# Minibinder variants against hydroxypyruvate isomerase

The target was hydroxypyruvate isomerase from Planctomycetota.

Target sequence: MQIAASTRSLWDLSFSAACGQLQDLGFDKVEIWINGQFDQLKAAQIVQNQDSVLATFRDASRLSPVAIFLEEEVSSDDFQAIVNFAKQLRIPQITIEASPLGTPFNSEIDRLKERNVMCREESIQLSILTKTGLLSEDPHTAVELCQAVKGLGITLDPSYFMCTPKGEVQFDVVFPHVMHAHLRDTSKTEMQVPAGLGEIDYNRIIASLRHEGYDRTLTVDLLPKTMEGEERHLEMRKLRLLLESLL

Starting binder sequence: MRKGGNRLPTKEEVEEIIEKTKELIQNPKLALVIIDLLKAGEATLDEIERLFYRYAERNPEKLEAIEAFFNS

The two are predicted to dock like this:
């Protein structure tokens, strides 16, 4: 297993500055976060100015890009631009969100099949994030989507199973389908807490992933607007070192 | 422990803080995190002190002992 950090953890920095800061915090691998509601990196910039974004990334740090998190809904044409961007950087993994609760299941299958074909044609793994409010909030529904869309994986975020409106959810059924992971510390009542003060059982998660033969990425991913400045820099070093000690 | 600074602890200070962590930090995951930071040389005295005071915010019965250690 390898350790990466998401640029989402440094949500308020420019894309260039976020990459530089992750390197300064001792990471050598990065997940590139894309969200049109933030100023760091938008899908529209990749669609309209891909060569400029590529140059910015290559100049910003010596980080190895290992994943993309596309945290915004885009058209099929725009998603193809994200796939092309991933290909140019040799990124093997793209995470997207599932559709919101209430979306017809067959509509979601059609959407995911289309995007999965686009990724598979470039040897890119597509995964859906486990997240409250989306079809993937229920671990069994997330597995059903993976069964219906051949080759689709799960990006496991255990915080969204720990801290739910209905209490903690057991999610062991997802482990055979996990192709990527987003990790932070979480309590039953707070999605983001300082590492050590939460209830995420990293030993159990890592052991379960090893049991499945998982040899992929563990991504340090702090939620936007939850920590700033020196506090979040220390938090990211804590999580890197904690995960390193468990591997 | 003399009040910290924006510097790395000495080898002797690391050993002293590790012992104090085992004594005062009754949360095993947080204790491991503090010890990992100290052994890696990746935390200043100020950063370590801050971690102890955050623990005290949630464990107020420990505050007096933590203050005594970092102000001694």
């Amino acid at each position: 297993m390898q350790i990466a950090a998401s640029t989402r953890s440094l949500w308020d920095l420019s894309f260039s500055a976020a990459c530089g800061q992750l390197q300064d915090l001792g990471f050598d691998k990065v997940e590139i976060w894309i969200n049109g509601q933030f100023d760091q990196l938008k899908a529209a910039q990749i669609v309209q100015n891909q060569d400029s974004v590529l140059a910015t990334f290559r100049d910003a740090s010596r980080l190895s890009p290992v994943a993309i998190f596309l945290e915004e809904e885009v058209s099929s044409d725009d998603f193809q631009a994200i796939v092309n961007f991933a290909k140019q950087l040799r990124i093997p993994q793209i995470t997207i969100e599932a559709s919101p609760l209430g979306t017809p299941f067959n509509s979601e299958i059609d959407r995911l099949k289309e995007r999965n074909v686009m990724c598979r044609e470039e040897s890119i793994q597509l995964s859906i994030l486990t997240k409250t409010g989306l079809l993937s909030e229920d671990p069994h529904t997330a597995v059903e989507l993976c069964q219906a869309v051949k080759g689709l994986g799960i990006t496991l975020d255990p915080s969204y199973f720990m801290c739910t409106p209905k209490g903690e959810v057991q999610f062991d059924v997802v482990f055979p389908h996990v192709m990527h992971a987003h990790l932070r510390d979480t309590s039953k009542t707070e999605m983001q807490v300082p590492a050590g003060l939460g209830e995420i059982d990293y030993n159990r998660i890592i052991a379960s992933l090893r049991h499945e033969g998982y040899d992929r990425t563990l991504t340090v991913d702090l939620l936007p607007k939850t920590m700033e400045g020196e506090e979040r820099h220390l938090e990211m070093r804590k999580l890197r070192l904690l995960l390193e000690s468990l591997l | 422990m003399r009040k910290g600074g924006n510097r790395l602890p000495t080898k002797e200070e690391v050993e002293e803080i590790i012992e104090k962590t085992k004594e005062l930090i009754q949360n095993p995951k947080l204790a491991l995190v503090i010890i990992d930071l100290l052994k890696a040389g990746e935390a200043t005295l100020d950063e370590i002190e801050r971690l102890f005071y955050r623990y005290a915010e949630r464990n107020p019965e420990k505050l007096e002992a933590i203050e005594a250690f970092f102000n001694s």

All structures and binding outcomes here were predicted by computation, not measured.

## Helix 2 and its flanking regions

Trial 1 made the binder mutations Ala40→Leu and Glu42→Arg. Both original residues touched target Leu241, and Glu42, in the loop after helix 2, also bonded with target Arg237 and Arg240. The pair seemed to hurt predicted binding. No reliable pose emerged, though charge repulsion between Arg42 and those arginines may have contributed.

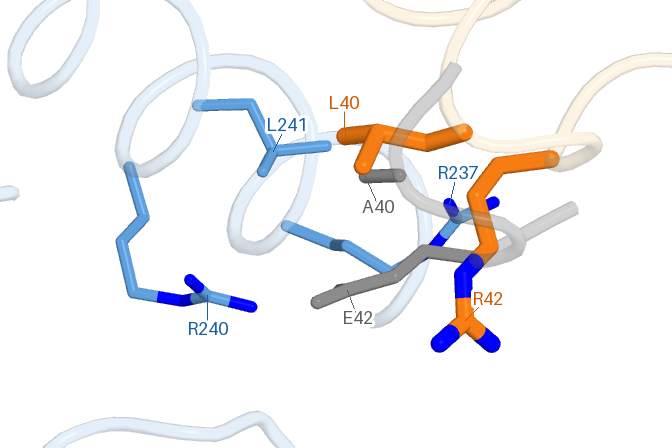
Ala40→Leu and Glu42→Arg near target Arg237, Arg240 and Leu241, with old side chains gray, new ones orange and target residues blue. These views use one predicted model apiece and draw its polar contacts as dashes; only those that persist from model to model count as bonds in the text.

Trial 2 combined Asp36→Phe in helix 2 with Arg58→Lys in helix 3. Asp36 grazed target Leu241, Leu242 and Ser245, while Arg58 paired with target Glu190 and touched Leu197. This variant was predicted to bind worse than the start. Its placement was too uncertain to explain why.

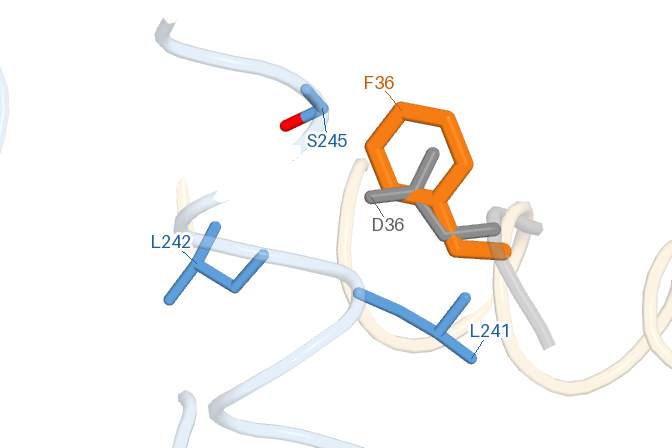
Asp36→Phe beside target Leu241, Leu242 and Ser245.

Trial 3 paired Asp36→Trp, at that lightly engaged position, with Glu47→Trp in helix 3. Glu47 lay near target Glu230, touched Leu234 and formed a salt bridge with Arg237. Computed binding weakened relative to the start. There was no dependable pose, leaving added bulk and the removed charge as possible causes.

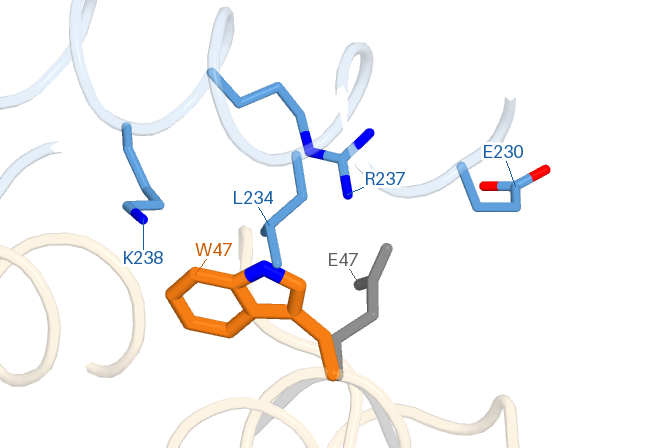
Glu47→Trp, overlaid on the earlier design's pose, near target Glu230, Leu234, Arg237 and Lys238.

Trial 4 made Lys29→Ser and Glu47→Tyr, again replacing the partner of target Arg237. Lys29, in helix 2, formed a salt bridge with target Asp185, touched Gly196 and Tyr202, and hydrogen-bonded to the Gly198 and Ile200 backbones. The mutations seemed to hurt predicted binding badly. The binder could not be placed reliably, but serine was probably too short to replace lysine's contacts.

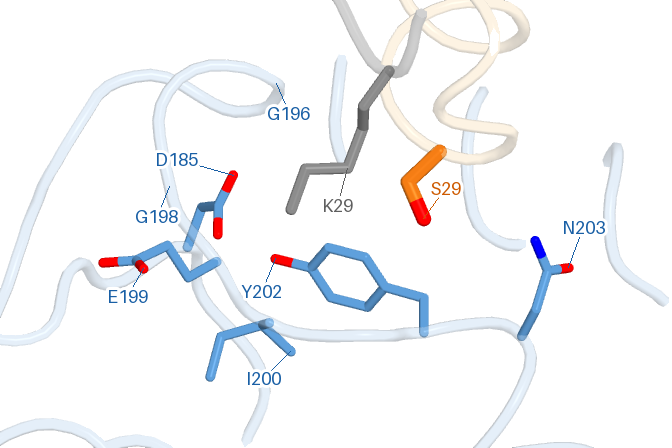
Lys29→Ser near target Asp185, Gly196, Gly198, Ile200 and Tyr202.

Trial 5 made Pro9→Leu, in a loop without lasting target contact, and Val33→Ile in helix 2, where valine rested against target Lys238. This variant was predicted to bind far better and became the best design so far. Leu9 stayed unengaged, whereas Ile33 reached target Ala195 and Leu242 as well as Lys238. Isoleucine's extra carbon plausibly filled a gap, although neither mutation was tested alone.

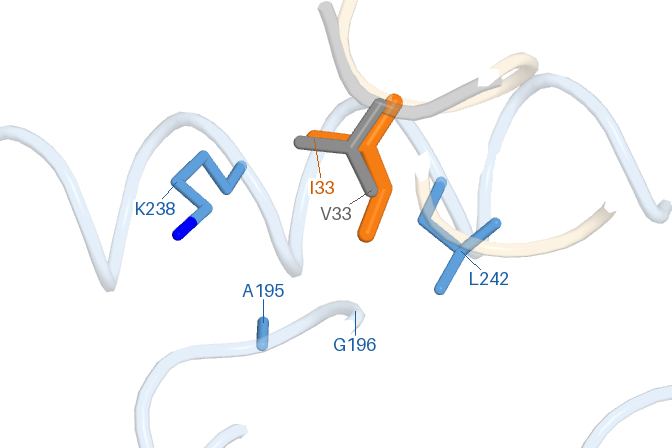
Val33→Ile among target Ala195, Gly196, Lys238 and Leu242.

## Along helix 2

Trial 6 added Lys29→Glu and Leu32→Ser to that design. Lys29 held target Asp185 and the nearby loop backbone, and Leu32 touched target Leu242. Predicted binding fell sharply relative to the best design so far. Glu29 retained only target Gly196, and Ser32 disengaged. Binder Leu30 gained target Leu197, but Ile33 and Asp36 lost contacts. Placing a negative charge near target Asp185 was a likely contributor.

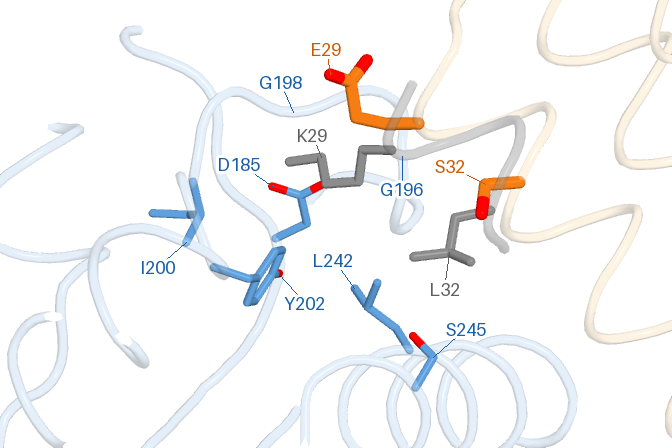
Lys29→Glu and Leu32→Ser near target Asp185, Gly196, Tyr202 and Leu242.

Trial 7 tested Asp36→Leu. In the best design so far, Asp36 touched target Leu241 and hydrogen-bonded to Ser245. The mutation seemed to help predicted binding and was carried forward. Leu36 lay against both residues without the hydrogen bond, suggesting that a nonpolar side chain suited this leucine-rich surface better than a carboxylate, which is costly to remove from water.

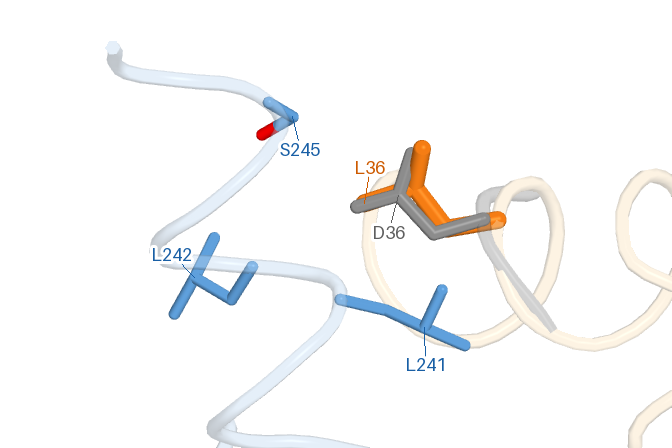
Asp36→Leu beside target Leu241, Leu242 and Ser245.

Trial 8 tested Leu32→Lys, where leucine now only brushed target Leu242 and Ser245. The variant was predicted to bind about as well and was not kept. Lys32 leaned on Leu242 and hydrogen-bonded to Ser245, contacts perhaps too peripheral to matter.

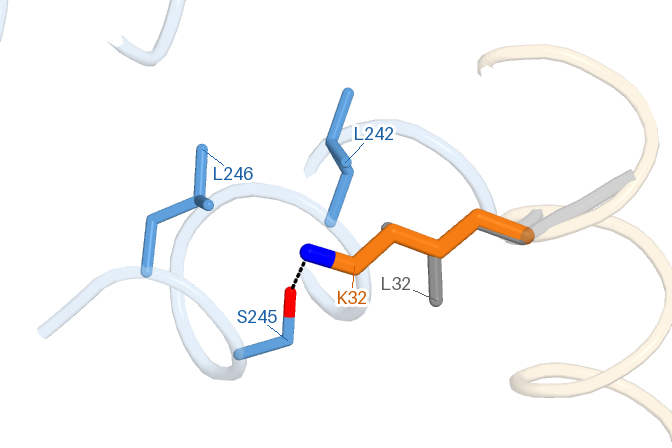
Leu32→Lys near target Leu242, Ser245 and Leu246.

## Around the target's helix

Trial 9 combined Glu42→Tyr and Glu47→Phe. These glutamates formed salt bridges with target Arg240 and Arg237, respectively. Computed binding was much weaker than for the best design so far. Tyr42 hydrogen-bonded to Arg240 and Phe47 touched target Leu234, but the salt bridges vanished, and binder Leu37 and Ala40 left target Leu241. Aromatic packing apparently could not replace charge pairing.

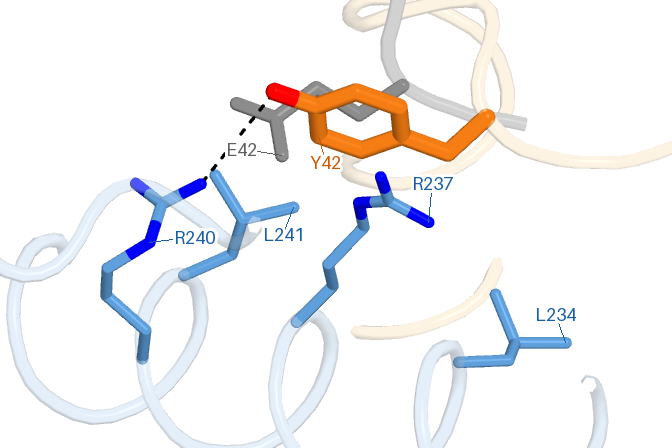
Glu42→Tyr near target Leu234, Arg237, Arg240 and Leu241.

Trial 10 tested Leu36→His, where leucine lay against target Leu241 and Ser245. The mutation seemed to hurt modelled binding. His36 kept only Ser245, consistent with this site preferring leucine's nonpolar surface to a polar group.

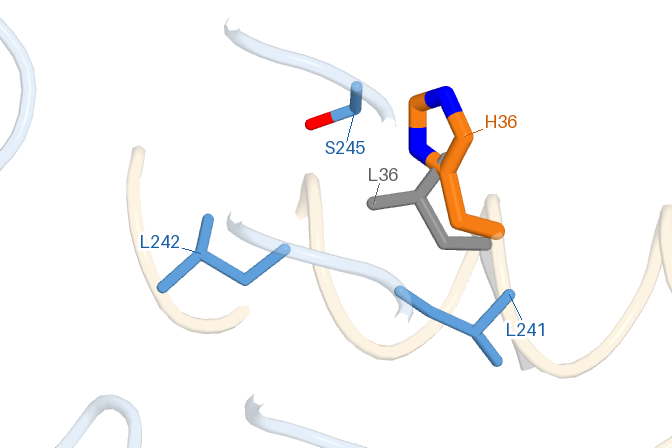
Leu36→His beside target Leu241, Leu242 and Ser245.

Trial 11 tested Lys39→Leu at a helix 2 position with no persistent target contact. The variant was predicted to bind much the same, so lysine stayed. Leu39 also failed to engage the target, which probably explained the indifference.

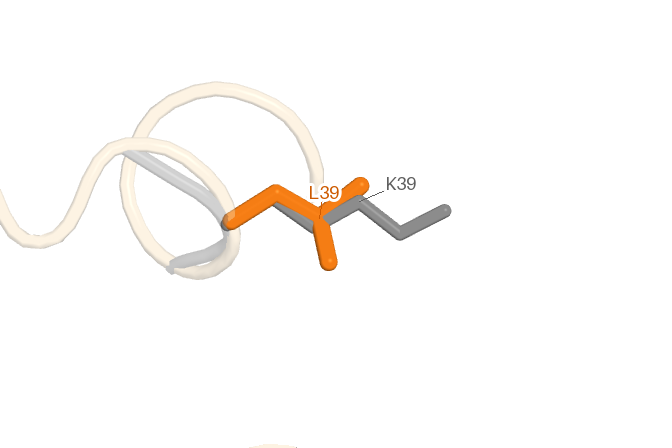
Lys39→Leu, with no target residue close enough to draw.

Trial 12 tested Leu37→Tyr in helix 2, where leucine nestled among target Leu234, Lys238 and Leu241. Predicted binding dropped steeply relative to the best design so far. Tyr37 kept Leu234 and hydrogen-bonded to target Arg237 but lost Lys238 and Leu241. Binder Leu36 and Glu42 also lost Leu241, suggesting that the ring displaced its neighbors.

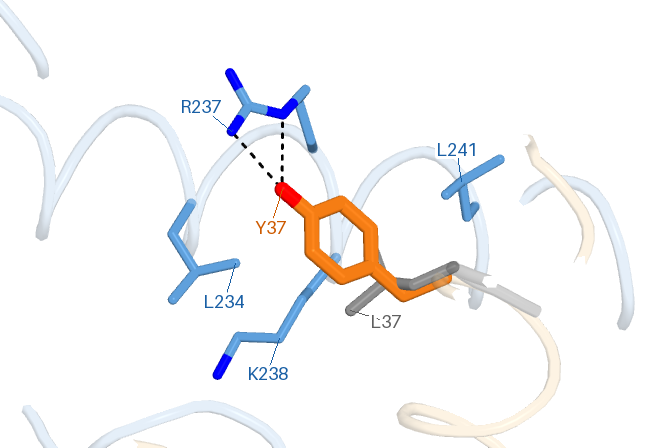
Leu37→Tyr among target Leu234, Arg237, Lys238 and Leu241.

## The salt bridges and the packing between them

Trial 13 combined Lys29→Arg and Glu47→Trp, replacing the partners of target Asp185 and Arg237. The pair seemed to hurt predicted binding severely. Arg29 kept the Asp185 salt bridge but lost the hydrogen bond to target Gly198, while Trp47 touched target Leu234 and Arg237 without pairing charges. Either loss could have been responsible.

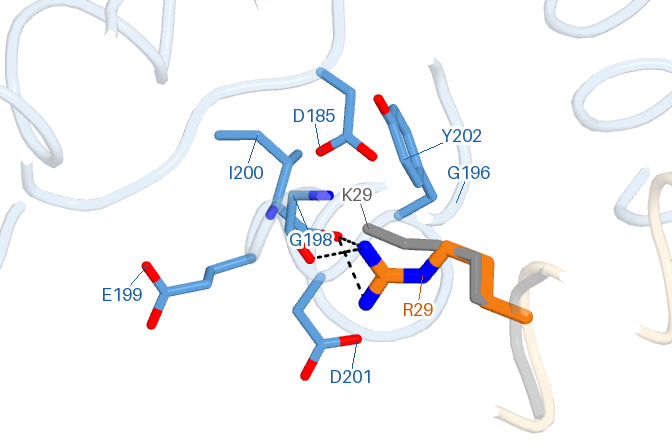
Lys29→Arg near target Asp185, Gly198, Ile200 and Tyr202.

Trial 14 tested Leu37→Trp, at the site bounded by target Leu234, Lys238 and Leu241. The variant was predicted to bind far worse. Trp37 kept those contacts, but binder Leu36 and Glu42 lost Leu241, and the Glu42 backbone lost its hydrogen bond to target Arg237. As with tyrosine, the side chain was probably too large.

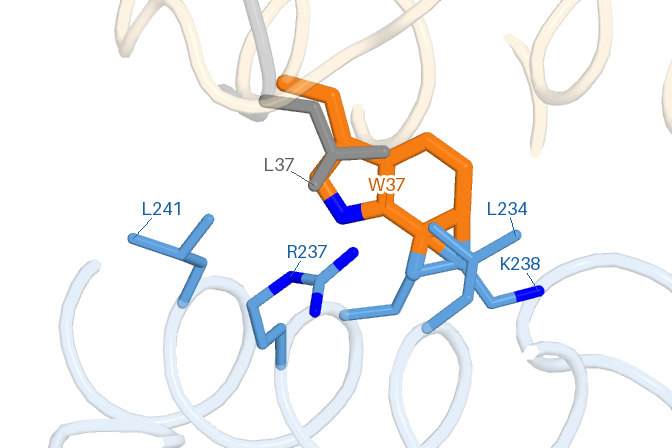
Leu37→Trp among target Leu234, Arg237, Lys238 and Leu241.

Trial 15 tested Glu42→Tyr alone. Glu42 paired with target Arg240, touched Arg237 and Leu241, and bonded to Arg237 through its own backbone. Computed binding weakened greatly relative to the best design so far. Tyr42 kept the packing and hydrogen-bonded to Arg240, but the salt bridge and backbone bond disappeared, as did binder Glu47's bridge to Arg237. This mutation thus sufficed for a large loss, likely by unsettling the network around the target's arginines.

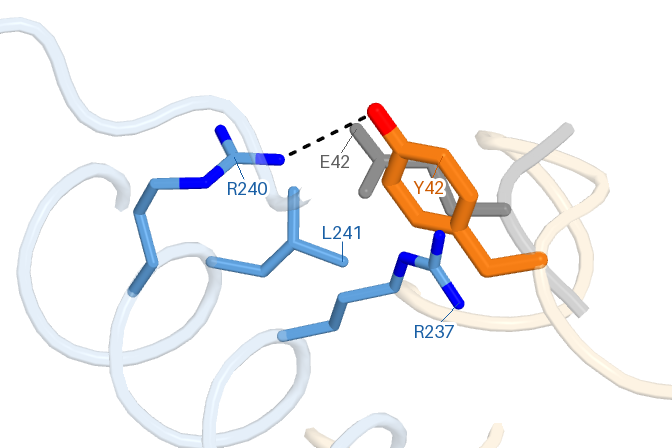
Glu42→Tyr beside target Arg237, Arg240 and Leu241.

## The rim of the interface

Trial 16 combined Leu30→Tyr in helix 2 with Arg54→His in helix 3. Leu30 touched target Gly196, and Arg54 formed a salt bridge with target Glu231. The pair seemed not to matter for predicted binding and was not kept. Tyr30 spread across target Ala195, Gly196 and Leu197, while His54 traded the bridge for contact with target Pro194. Gains and losses may have cancelled.

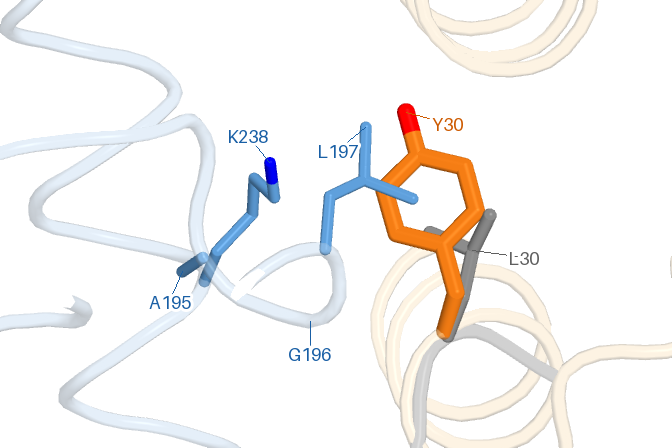
Leu30→Tyr near target Ala195, Gly196, Leu197 and Lys238.

Trial 17 tested Leu32→His, where leucine skimmed target Leu242 and Ser245. The variant was predicted to bind about equally well, and leucine stayed. His32 hydrogen-bonded to Ser245, which, as with lysine, perhaps offered little advantage over bonding to water.

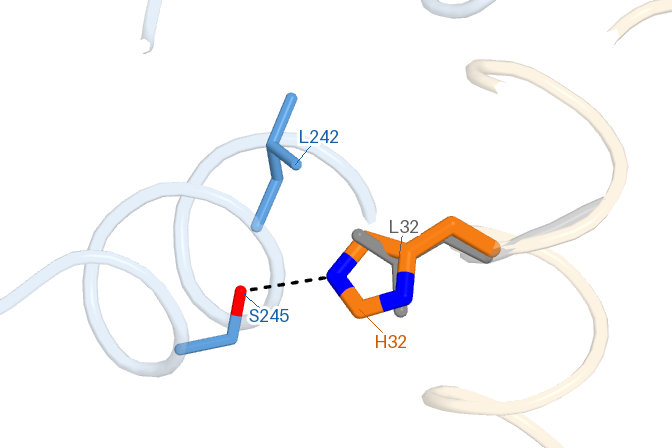
Leu32→His beside target Leu242 and Ser245.

Trial 18 combined Leu30→Lys and Leu36→Trp. Leu30 rested on target Gly196, and Leu36 on target Leu241 and Ser245. Predicted binding fell far below that of the best design so far. No trustworthy pose emerged. Crowding at position 36 would fit the earlier aromatic variants there, but Lys30 could not be ruled out.

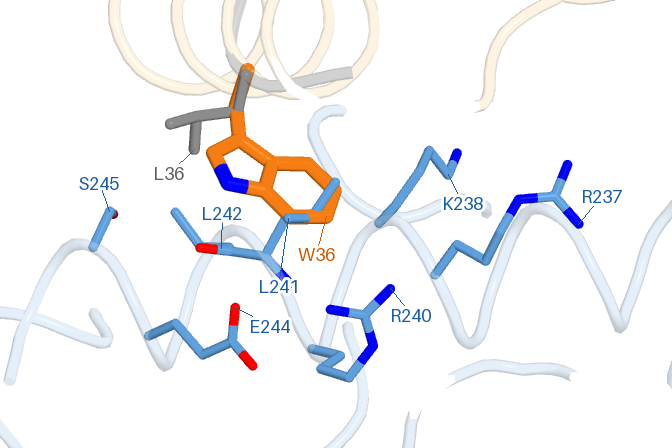
Leu36→Trp, overlaid on the earlier design's pose, near target Leu241, Leu242 and Ser245.

## The whole interface

The best design overall came from trial 7. It carried Pro9→Leu, Val33→Ile and Asp36→Leu, had a confidently modelled interface, and was predicted to bind far better than the start.

Final binder sequence: MRKGGNRLLTKEEVEEIIEKTKELIQNPKLALIIILLLKAGEATLDEIERLFYRYAERNPEKLEAIEAFFNS

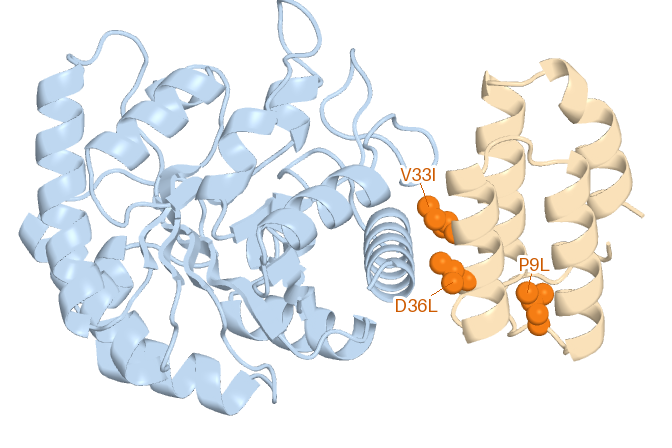
The final complex, with the target pale blue, the binder pale orange and side chains that differ from the start as orange spheres.

Against this target, the predictions favored medium-sized aliphatic side chains on binder helix 2: Ile33 against target Ala195, Lys238 and Leu242, Leu36 against Leu241 and Ser245, and Leu37 among Leu234, Lys238 and Leu241. Around that core they favored complementary charges, with binder Glu42 facing target Arg240, Lys29 facing Asp185 and Glu47 facing Arg237. The evidence for positions 29, 33 and 47 came only from paired mutations.

Binder positions 32 and 39 tolerated the single mutations tried, and 30 and 54 tolerated a joint change. The predictions argued against large aromatic rings at 37, polar or acidic residues at 36 and tyrosine at 42, and, less certainly, against large rings at 36 or any of the replacements tried for Lys29 and Glu47.